# A nanobody against a Francisella lysozyme family protein

The target is a 25-like lysozyme family protein from Francisella philomiragia: MAYDRETGKQINDYIANIKQQITEILQTPKTTRLKNRKYGCELYKLIDKPINEQLKREVVRIVYEAIVEQLSQVKVLQVLVEVEFGKLVIHIEFEVNNQIDNTDVAIGNIYG

The binder starts as this 112-residue nanobody: EVQLVESGGGLVQAGGSLRLSCVASGITDDFYVLAWYRQPPGNERDWVATISEKYSNYADSVKGRFTVSRDNAKNTLYLQMNSLEPEDTATYYCWDNALRIWGQGTLVTVSS

Predicted starting complex, target first:
């Protein structure tokens, strides 16, 4: 790929937009948008569930499938779930246009 | 406790095929995301493919040649490798994304 300042800026802006879309998808409950009921994810169904291996597997599955379903240009490499005081923090490693990048999304109020 | 055990590796001539298996013990439900990684001799682990209940993704280097699948009744993840090349020589690992658990690996050697 040719390296110039305009091309580099366009790639960085595109990746930043992808990170924003991932965040919005994970923070939007499915069926909230009446004209696009597939948009978002089902993480809200895990509110009040106990923290254990089963919850982590469900979070990973929900996150992975929501991203690949709605962002066909994105390859999800890893979804890592961390539990931090009062929050789930979800780390997504992804590839787009042969570039690997990552983003963190915090989802509050899931804990008992 | 979840354990991942790979099998099916071996020596194969270029152009040949192998099917790898990863048996996951200790899983009590069907909702998990599993991946194949490989580590060529003297190199870092590279992502190969990921599968969930509904979706799968592939690294560009293997797309069209490798197929990931799962048999939930046997708790087994498969990697069908066709049109093998010497560059596919590696130890292949099964990875559970949610639990950050690796299998022990199975060696694939592709000879000219």
């Amino acid at each position: 790929m040719a390296y110039d300042r305009e091309t580099g800026k366009q790639i960085n802006d595109y990746i930043a937009n992808i990170k924003q879309q991932i965040t919005e998808i994970l923070q939007t409950p499915k069926t909230t948008r009446l004209k696009n009921r597939k948009y978002g994810c089902e993480l809200y169904k895990l509110i009040d569930k106990p923290i254990n291996e089963q919850l982590k597997r469900e979070v990973v599955r929900i996150v992975y499938e929501a991203i690949v379903e709605q962002l066909s240009q994105v390859k999800v490499l890893q979804v890592l779930v961390e539990v931090e005081f009062g929050k789930l923090v979800i780390h997504i490693e992804f590839e787009v246009n042969n570039q690997i990048d990552n983003t963190d999304v915090a989802i509050g109020n899931i804990y008992g | 406790e979840v354990q991942l055990v790979e099998s099916g590796g071996g020596l194969v001539q270029a152009g040949g095929s192998l099917r790898l298996s990863c048996v996951a013990s200790g899983i009590t439900d069907d909702f998990y995301v599993l991946a194949w990684y490989r580590q060529p001799p003297g190199n870092e682990r590279d992502w190969v493919a990921t599968i969930s209940e509904k979706y799968s993704n592939y690294a560009d280097s293997v797309k069209g040649r490798f197929t990931v699948s799962r048999d939930n009744a046997k708790n087994t993840l498969y990697l069908q490798m066709n049109s093998l090349e010497p560059e596919d020589t590696a130890t292949y690992y099964c990875w559970d994304n949610a639990l950050r658990i690796w299998g022990q690996g199975t060696l694939v050697t592709v000879s000219s």

The site combines a helical face, from target Gln54 to Glu69, with a strand running from Lys75 to Val81. Numbering is sequential along each chain and follows no antibody scheme. All structures and binding effects here are computed predictions, not experimental results. Each trial mutates the baseline, the best design so far.

## CDR3 and the start of the helix

What follows from changing binder leucine 99 to valine, where it rests against target Glu53? The design ranks better and becomes the baseline. Valine keeps that contact, while binder Ile27 and Asp96 engage target Arg57, whose salt bridge to binder Asp29 disappears. The shorter side chain may let the loops settle differently around the arginine.

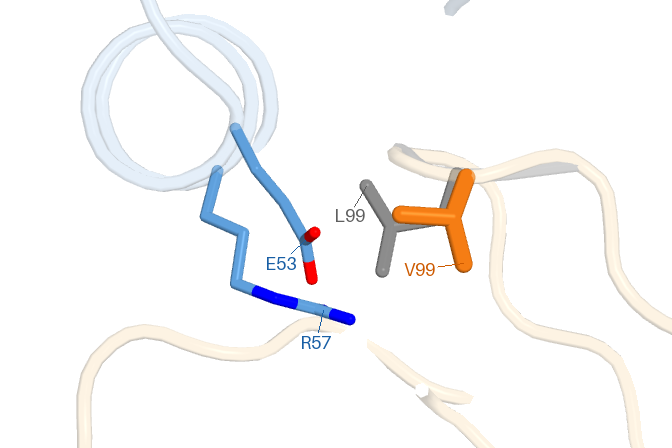
Leucine 99 to valine near target Glu53 and Arg57, with the old side chain gray, the new one orange and target residues blue. The close-ups each come from a single predicted structure, whose polar contacts are dashed; the text counts only contacts that most of the models share.

How does serine 56 to isoleucine fare together with valine 99 to leucine? The serine grazes target Tyr64, and the valine meets Glu53. This pair is expected to hurt. Isoleucine finds no lasting partner, leucine moves onto target Arg57, and binder Ile27 loses its contact there, consistent with valine suiting position 99 better.

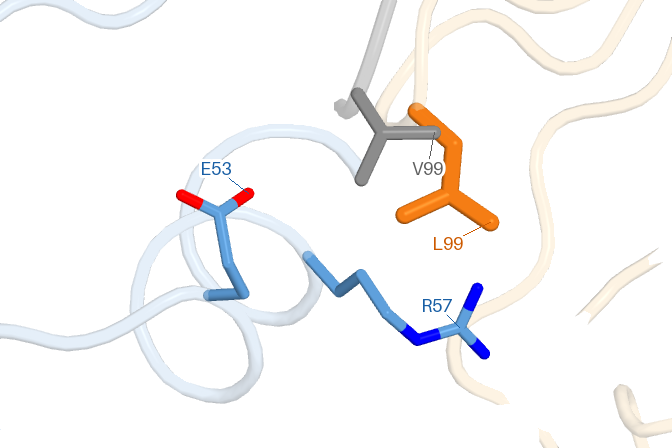
Valine 99 to leucine, with target Glu53 and Arg57.

## CDR2 and the helical face

What happens with aspartate 29 to tyrosine, threonine 50 to glutamate and serine 52 to tyrosine? The aspartate hydrogen-bonds to target Gln54, the threonine lies against Tyr64, and the serine touches Tyr64 and bonds to Glu65. The combination is predicted to be severely damaging. No reliable binding pose emerges, so crowding against the helix is only a possible explanation.

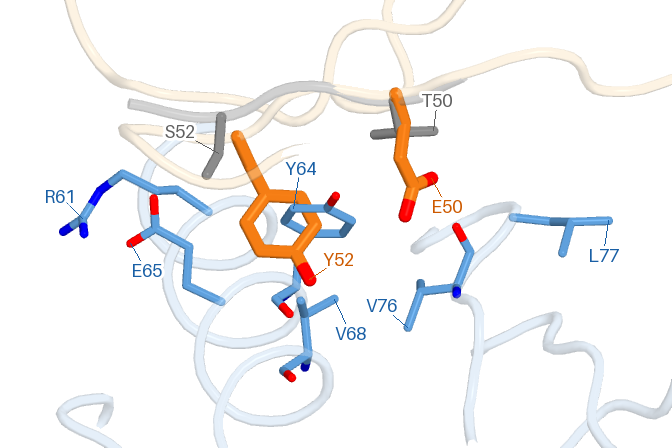
Serine 52 to tyrosine and threonine 50 to glutamate, overlaid on the earlier pose near target Tyr64 and Glu65.

What about tyrosine 55 to valine with arginine 100 to lysine? The tyrosine covers target Glu65, Val68 and Glu69, while the arginine touches Leu80 and pairs with Glu82. The variant ranks worse. Valine still reaches the helix and lysine still meets Leu80, but the salt bridge goes, as do binder hydrogen bonds to target Tyr64 and Lys75. Either mutation could be responsible.

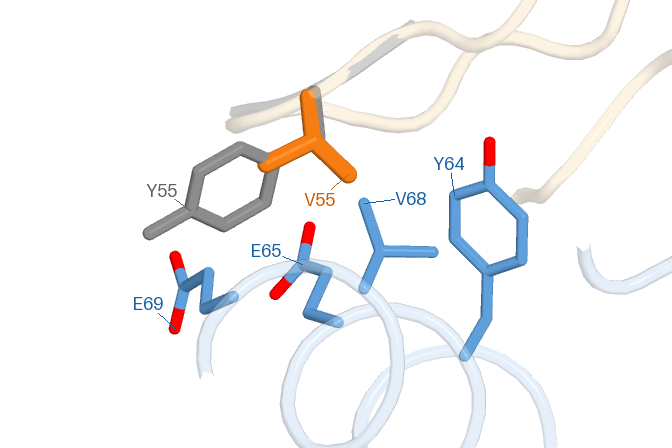
Tyrosine 55 to valine, with target Tyr64, Glu65, Val68 and Glu69.

Suppose asparagine 57 to isoleucine accompanies aspartate 96 to phenylalanine: what is the result? These binder residues make a hydrogen bond to target Tyr64 and a salt bridge to target Arg57, respectively. A much weaker binder is expected. Isoleucine lies against Tyr64 and Lys75, and phenylalanine against the arginine, whose charge it cannot balance. Binder Asp29 resumes that pairing, apparently without making up the loss.

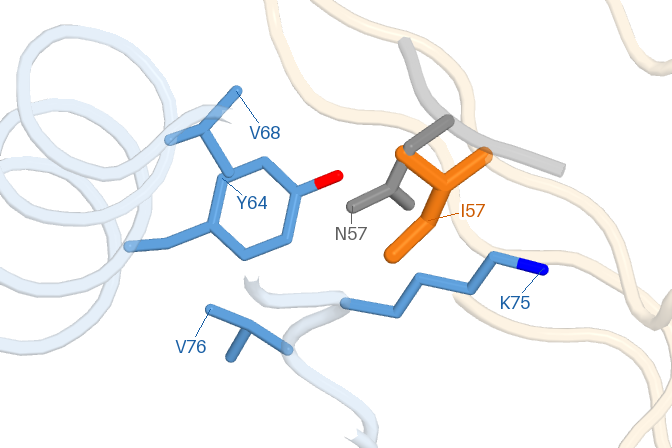
Asparagine 57 to isoleucine, with target Tyr64 and Lys75.

## The loops spanning helix and strand

How do phenylalanine 31 to aspartate, asparagine 97 to leucine and arginine 100 to glutamine combine? The phenylalanine contacts target Glu58 and Arg61, the asparagine bonds to the Val79 backbone, and the arginine pairs with Glu82. Together they are expected to hurt. Aspartate gains a salt bridge to Arg61 but sits near the like-charged Glu58. Leucine cannot donate the bond to the strand, and glutamine gives up the charge pair, leaving several possible causes.

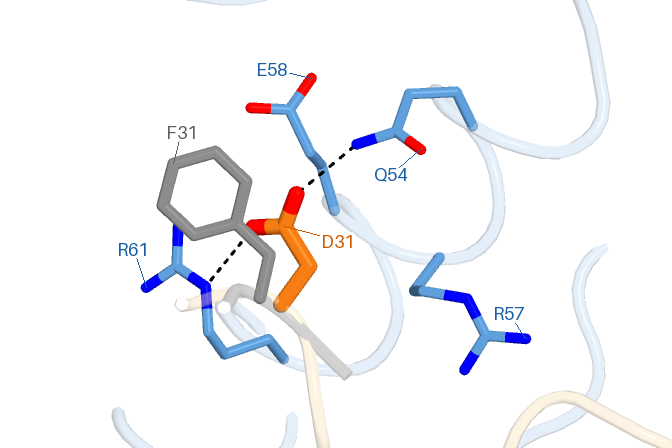
Phenylalanine 31 to aspartate, with target Gln54, Arg57, Glu58 and Arg61.

What comes of tyrosine 55 to asparagine plus asparagine 97 to methionine? The first residue spans target Glu65, Val68 and Glu69, and the second bonds to the Val79 backbone. The design ranks worse. Asn55 reaches only Val68, while Met97 touches Val60, Tyr64, Gln78 and Val79 but loses the hydrogen bond. The added nonpolar contact seems not to repay these losses.

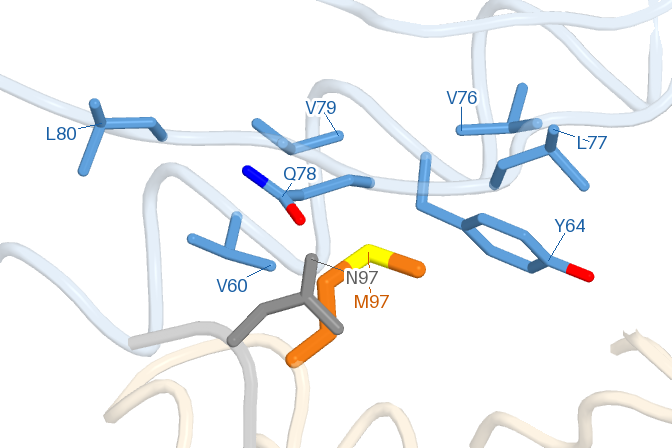
Asparagine 97 to methionine, with target Val60, Tyr64, Gln78 and Val79.

What is the effect of isoleucine 27 to valine, in CDR1 beside target Arg57? It is predicted to be tolerated, with essentially no change, and the baseline stays. Valine keeps the contact, suggesting that the extra carbon matters little.

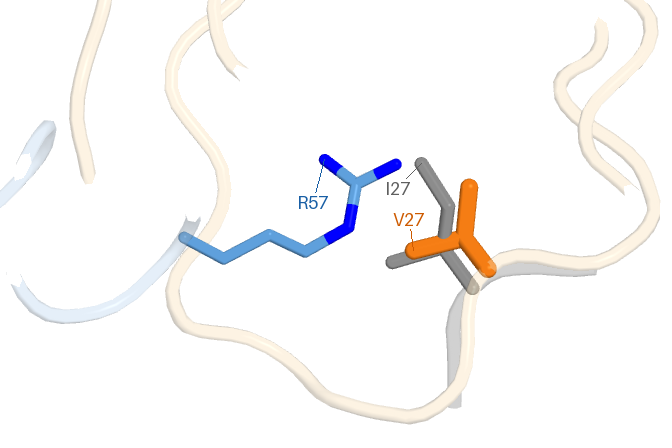
Isoleucine 27 to valine, with target Arg57.

And tryptophan 95 to histidine, where the large ring leans on target Gln78? This mutation is predicted to be damaging. Histidine only brushes Gln78, so the smaller ring probably leaves the strand less well covered.

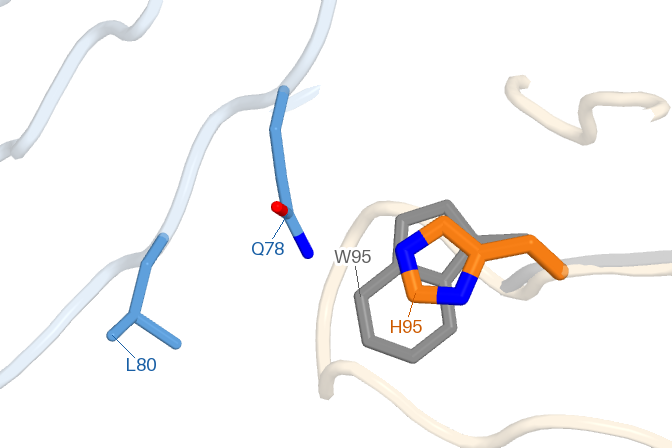
Tryptophan 95 to histidine, with target Gln78 and Leu80.

## CDR2 and the end of the helix

How does binder asparagine 57 to leucine rank, given the asparagine's hydrogen bond to target Tyr64? It ranks about the same and is not kept. Leucine trades the bond for contact with Tyr64, Val68 and Lys75. This tolerance hints that losing Asp96 was the larger problem in the earlier isoleucine trial.

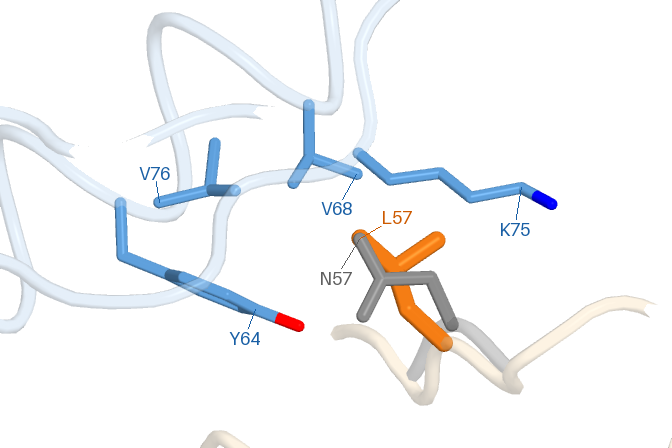
Asparagine 57 to leucine, with target Tyr64, Val68 and Lys75.

What do lysine 54 to glycine and tyrosine 55 to arginine do? The lysine lies against target Glu65 and bonds to it through its backbone, while the tyrosine extends to Val68 and Glu69. The pair ranks far worse. Glycine scarcely reaches Glu65, and arginine forms a salt bridge with Glu69 but leaves the rest uncovered. A charge pair appears to be a poor exchange for broad contact here.

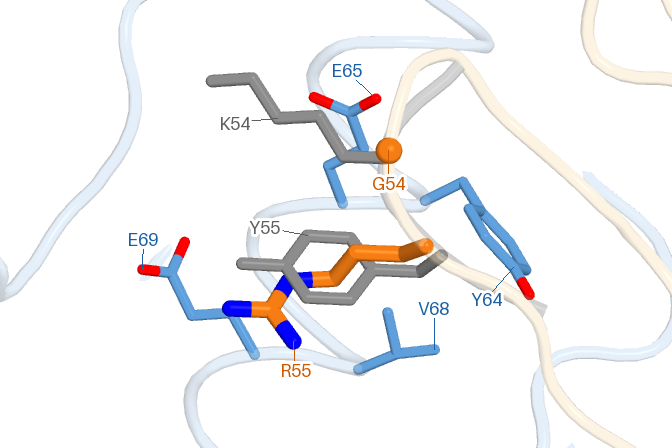
Tyrosine 55 to arginine and lysine 54 to glycine, with target Glu65, Val68 and Glu69.

Where do the binder mutations tyrosine 32 to leucine, glutamate 53 to proline and asparagine 57 to arginine lead? The first two residues lightly touch target Arg57 and Glu65, respectively, and the third bonds to Tyr64. The set is predicted to be advantageous, and all three enter the baseline. Leucine remains a marginal contact, proline settles against target Arg61, and the new arginine touches Val68 and bonds to its backbone. Proline may also stiffen CDR2, though the credit cannot be divided.

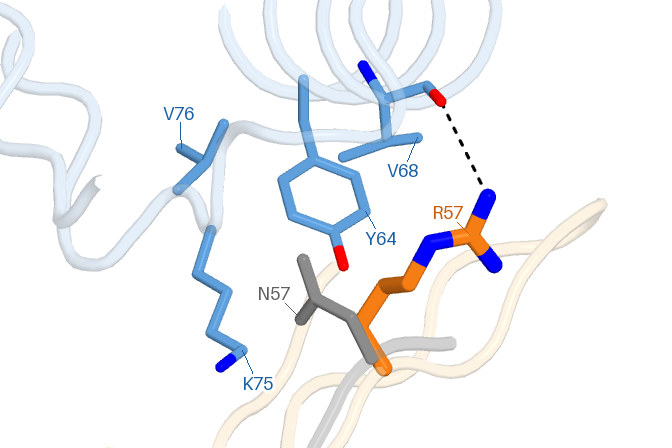
Asparagine 57 to arginine, with target Tyr64, Val68 and Lys75.

## Around the target's arginines

What results from aspartate 29 to tyrosine with leucine 32 to tyrosine? Both residues skim target Arg57, and the aspartate also skims Gln54. A weaker binder is expected. Tyr29 makes no stable contact, while Tyr32 rests on the arginine. These contacts do not explain the decline.

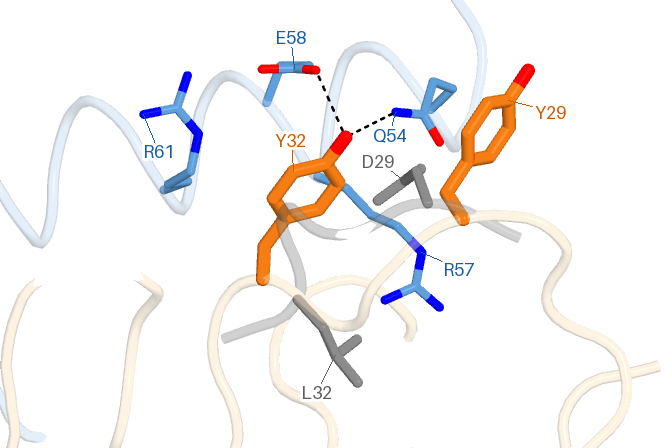
Leucine 32 to tyrosine and aspartate 29 to tyrosine, with target Gln54 and Arg57.

How does CDR3 respond to aspartate 96 to alanine, valine 99 to proline and arginine 100 to histidine? The original residues engage target Arg57, Glu53, and Leu80 with Glu82, respectively. The change is expected to hurt badly. Both salt bridges vanish and proline makes only glancing contacts, although histidine retains Leu80. Again a large drop accompanies removal of Asp96, but proline could also distort the loop.

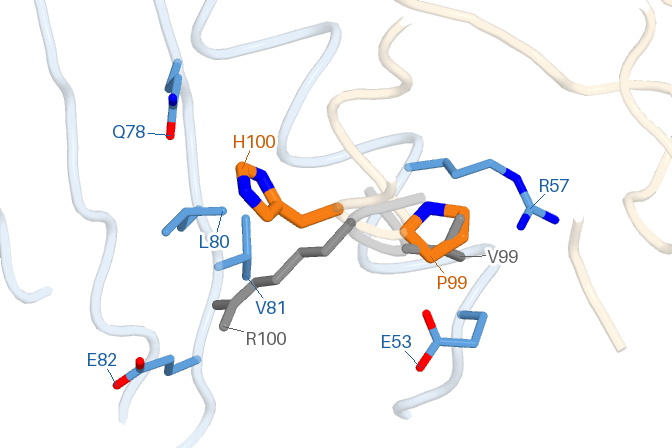
Arginine 100 to histidine and valine 99 to proline, with target Glu53, Arg57, Leu80 and Glu82.

What about binder proline 53 to leucine, against target Arg61? It ranks far worse. Leucine keeps that contact and adds a backbone bond to Glu65, yet the binder's framework loses contacts with target Leu77 and Lys75. Proline may hold CDR2 in a shape that lets helix and strand be engaged together.

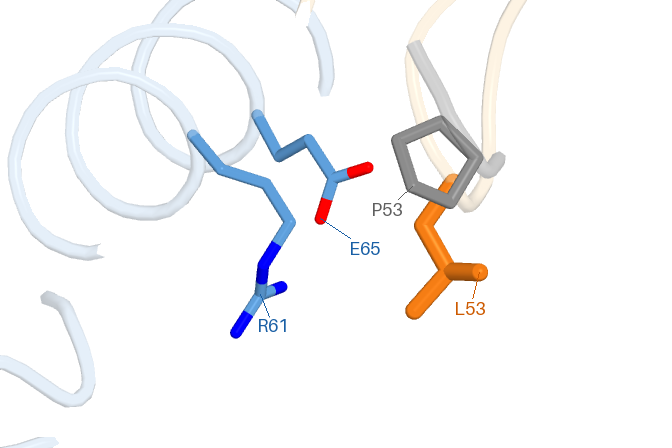
Proline 53 to leucine, with target Arg61 and Glu65.

## The strand edge and adjoining helix

How do asparagine 97 to serine and arginine 100 to glutamine fare? The asparagine touches target Gln78 and bonds to the Val79 backbone, while the arginine contacts Leu80 and Glu82. A stronger binder is expected, and both mutations join the baseline. Serine preserves the backbone bond and glutamine stays on Leu80, so the Glu82 salt bridge looks dispensable. Binder Thr28 and Phe31 gain hydrogen bonds to target Glu53 and Arg57, perhaps because the smaller side chains allow closer seating.

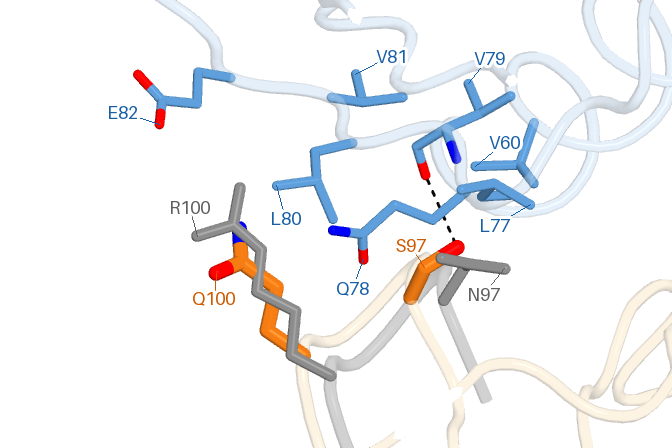
Asparagine 97 to serine and arginine 100 to glutamine, with target Val79, Leu80 and Glu82.

What follows from valine 33 to glutamine with serine 52 to glycine? The valine sits on target Val60 and Arg61, and the serine touches Tyr64 and bonds to Glu65. The pair is predicted to be very damaging. The pose shifts: glutamine reaches Gln78 and Val79, glycine has no lasting contact, and the newly gained CDR1 bonds disappear. Both original residues may help position the binder on the helix.

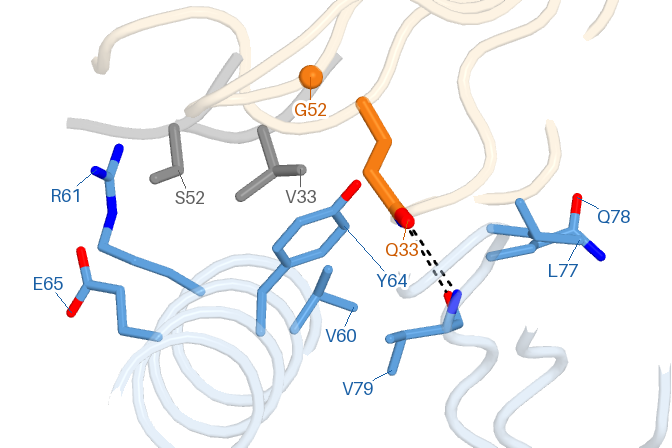
Valine 33 to glutamine and serine 52 to glycine, with target Val60, Arg61, Glu65 and Val79.

## What this target wants

The best design carries Leu32, Pro53, Arg57, Ser97, Val99 and Gln100. It ranks far better than the start and has a confidently predicted interface: EVQLVESGGGLVQAGGSLRLSCVASGITDDFLVLAWYRQPPGNERDWVATISPKYSRYADSVKGRFTVSRDNAKNTLYLQMNSLEPEDTATYYCWDSAVQIWGQGTLVTVSS

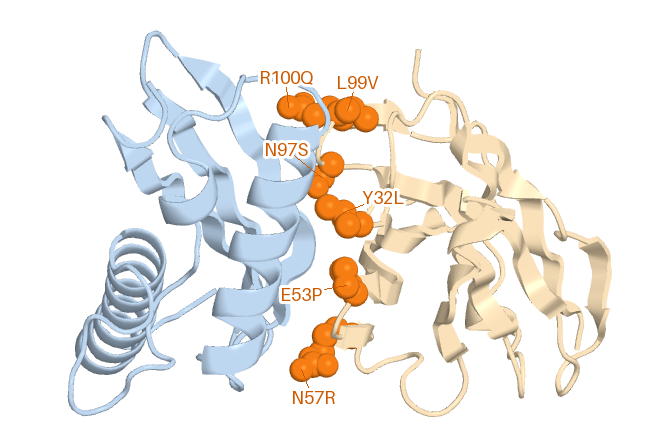
The final complex, with the target pale blue, the binder pale orange and side chains that differ from the start as orange spheres.

Along the helix, the predictions favor binder Asp96 opposite target Arg57, compact Val33 on Val60 and Arg61, and rigid Pro53 against Arg61. They favor small, hydrogen-bonding Ser52 at target Glu65 and the broad ring of Tyr55 across Val68 and Glu69. Binder position 57 accepts varied chemistry.

Along the strand, they favor bulky Trp95 at target Gln78 and a small hydrogen-bond donor at binder position 97 for the Val79 backbone. Binder position 100 needs no charge to rest on Leu80, and framework Tyr37, Trp47 and Asp60 hold target Lys75 and Leu77.

The clearest changes to avoid are histidine at binder position 95 and leucine at 53. Replacing Asp96, Ser52 or Tyr55, or putting a nonpolar side chain at 97, also looks unfavorable, although those changes appear only alongside other mutations.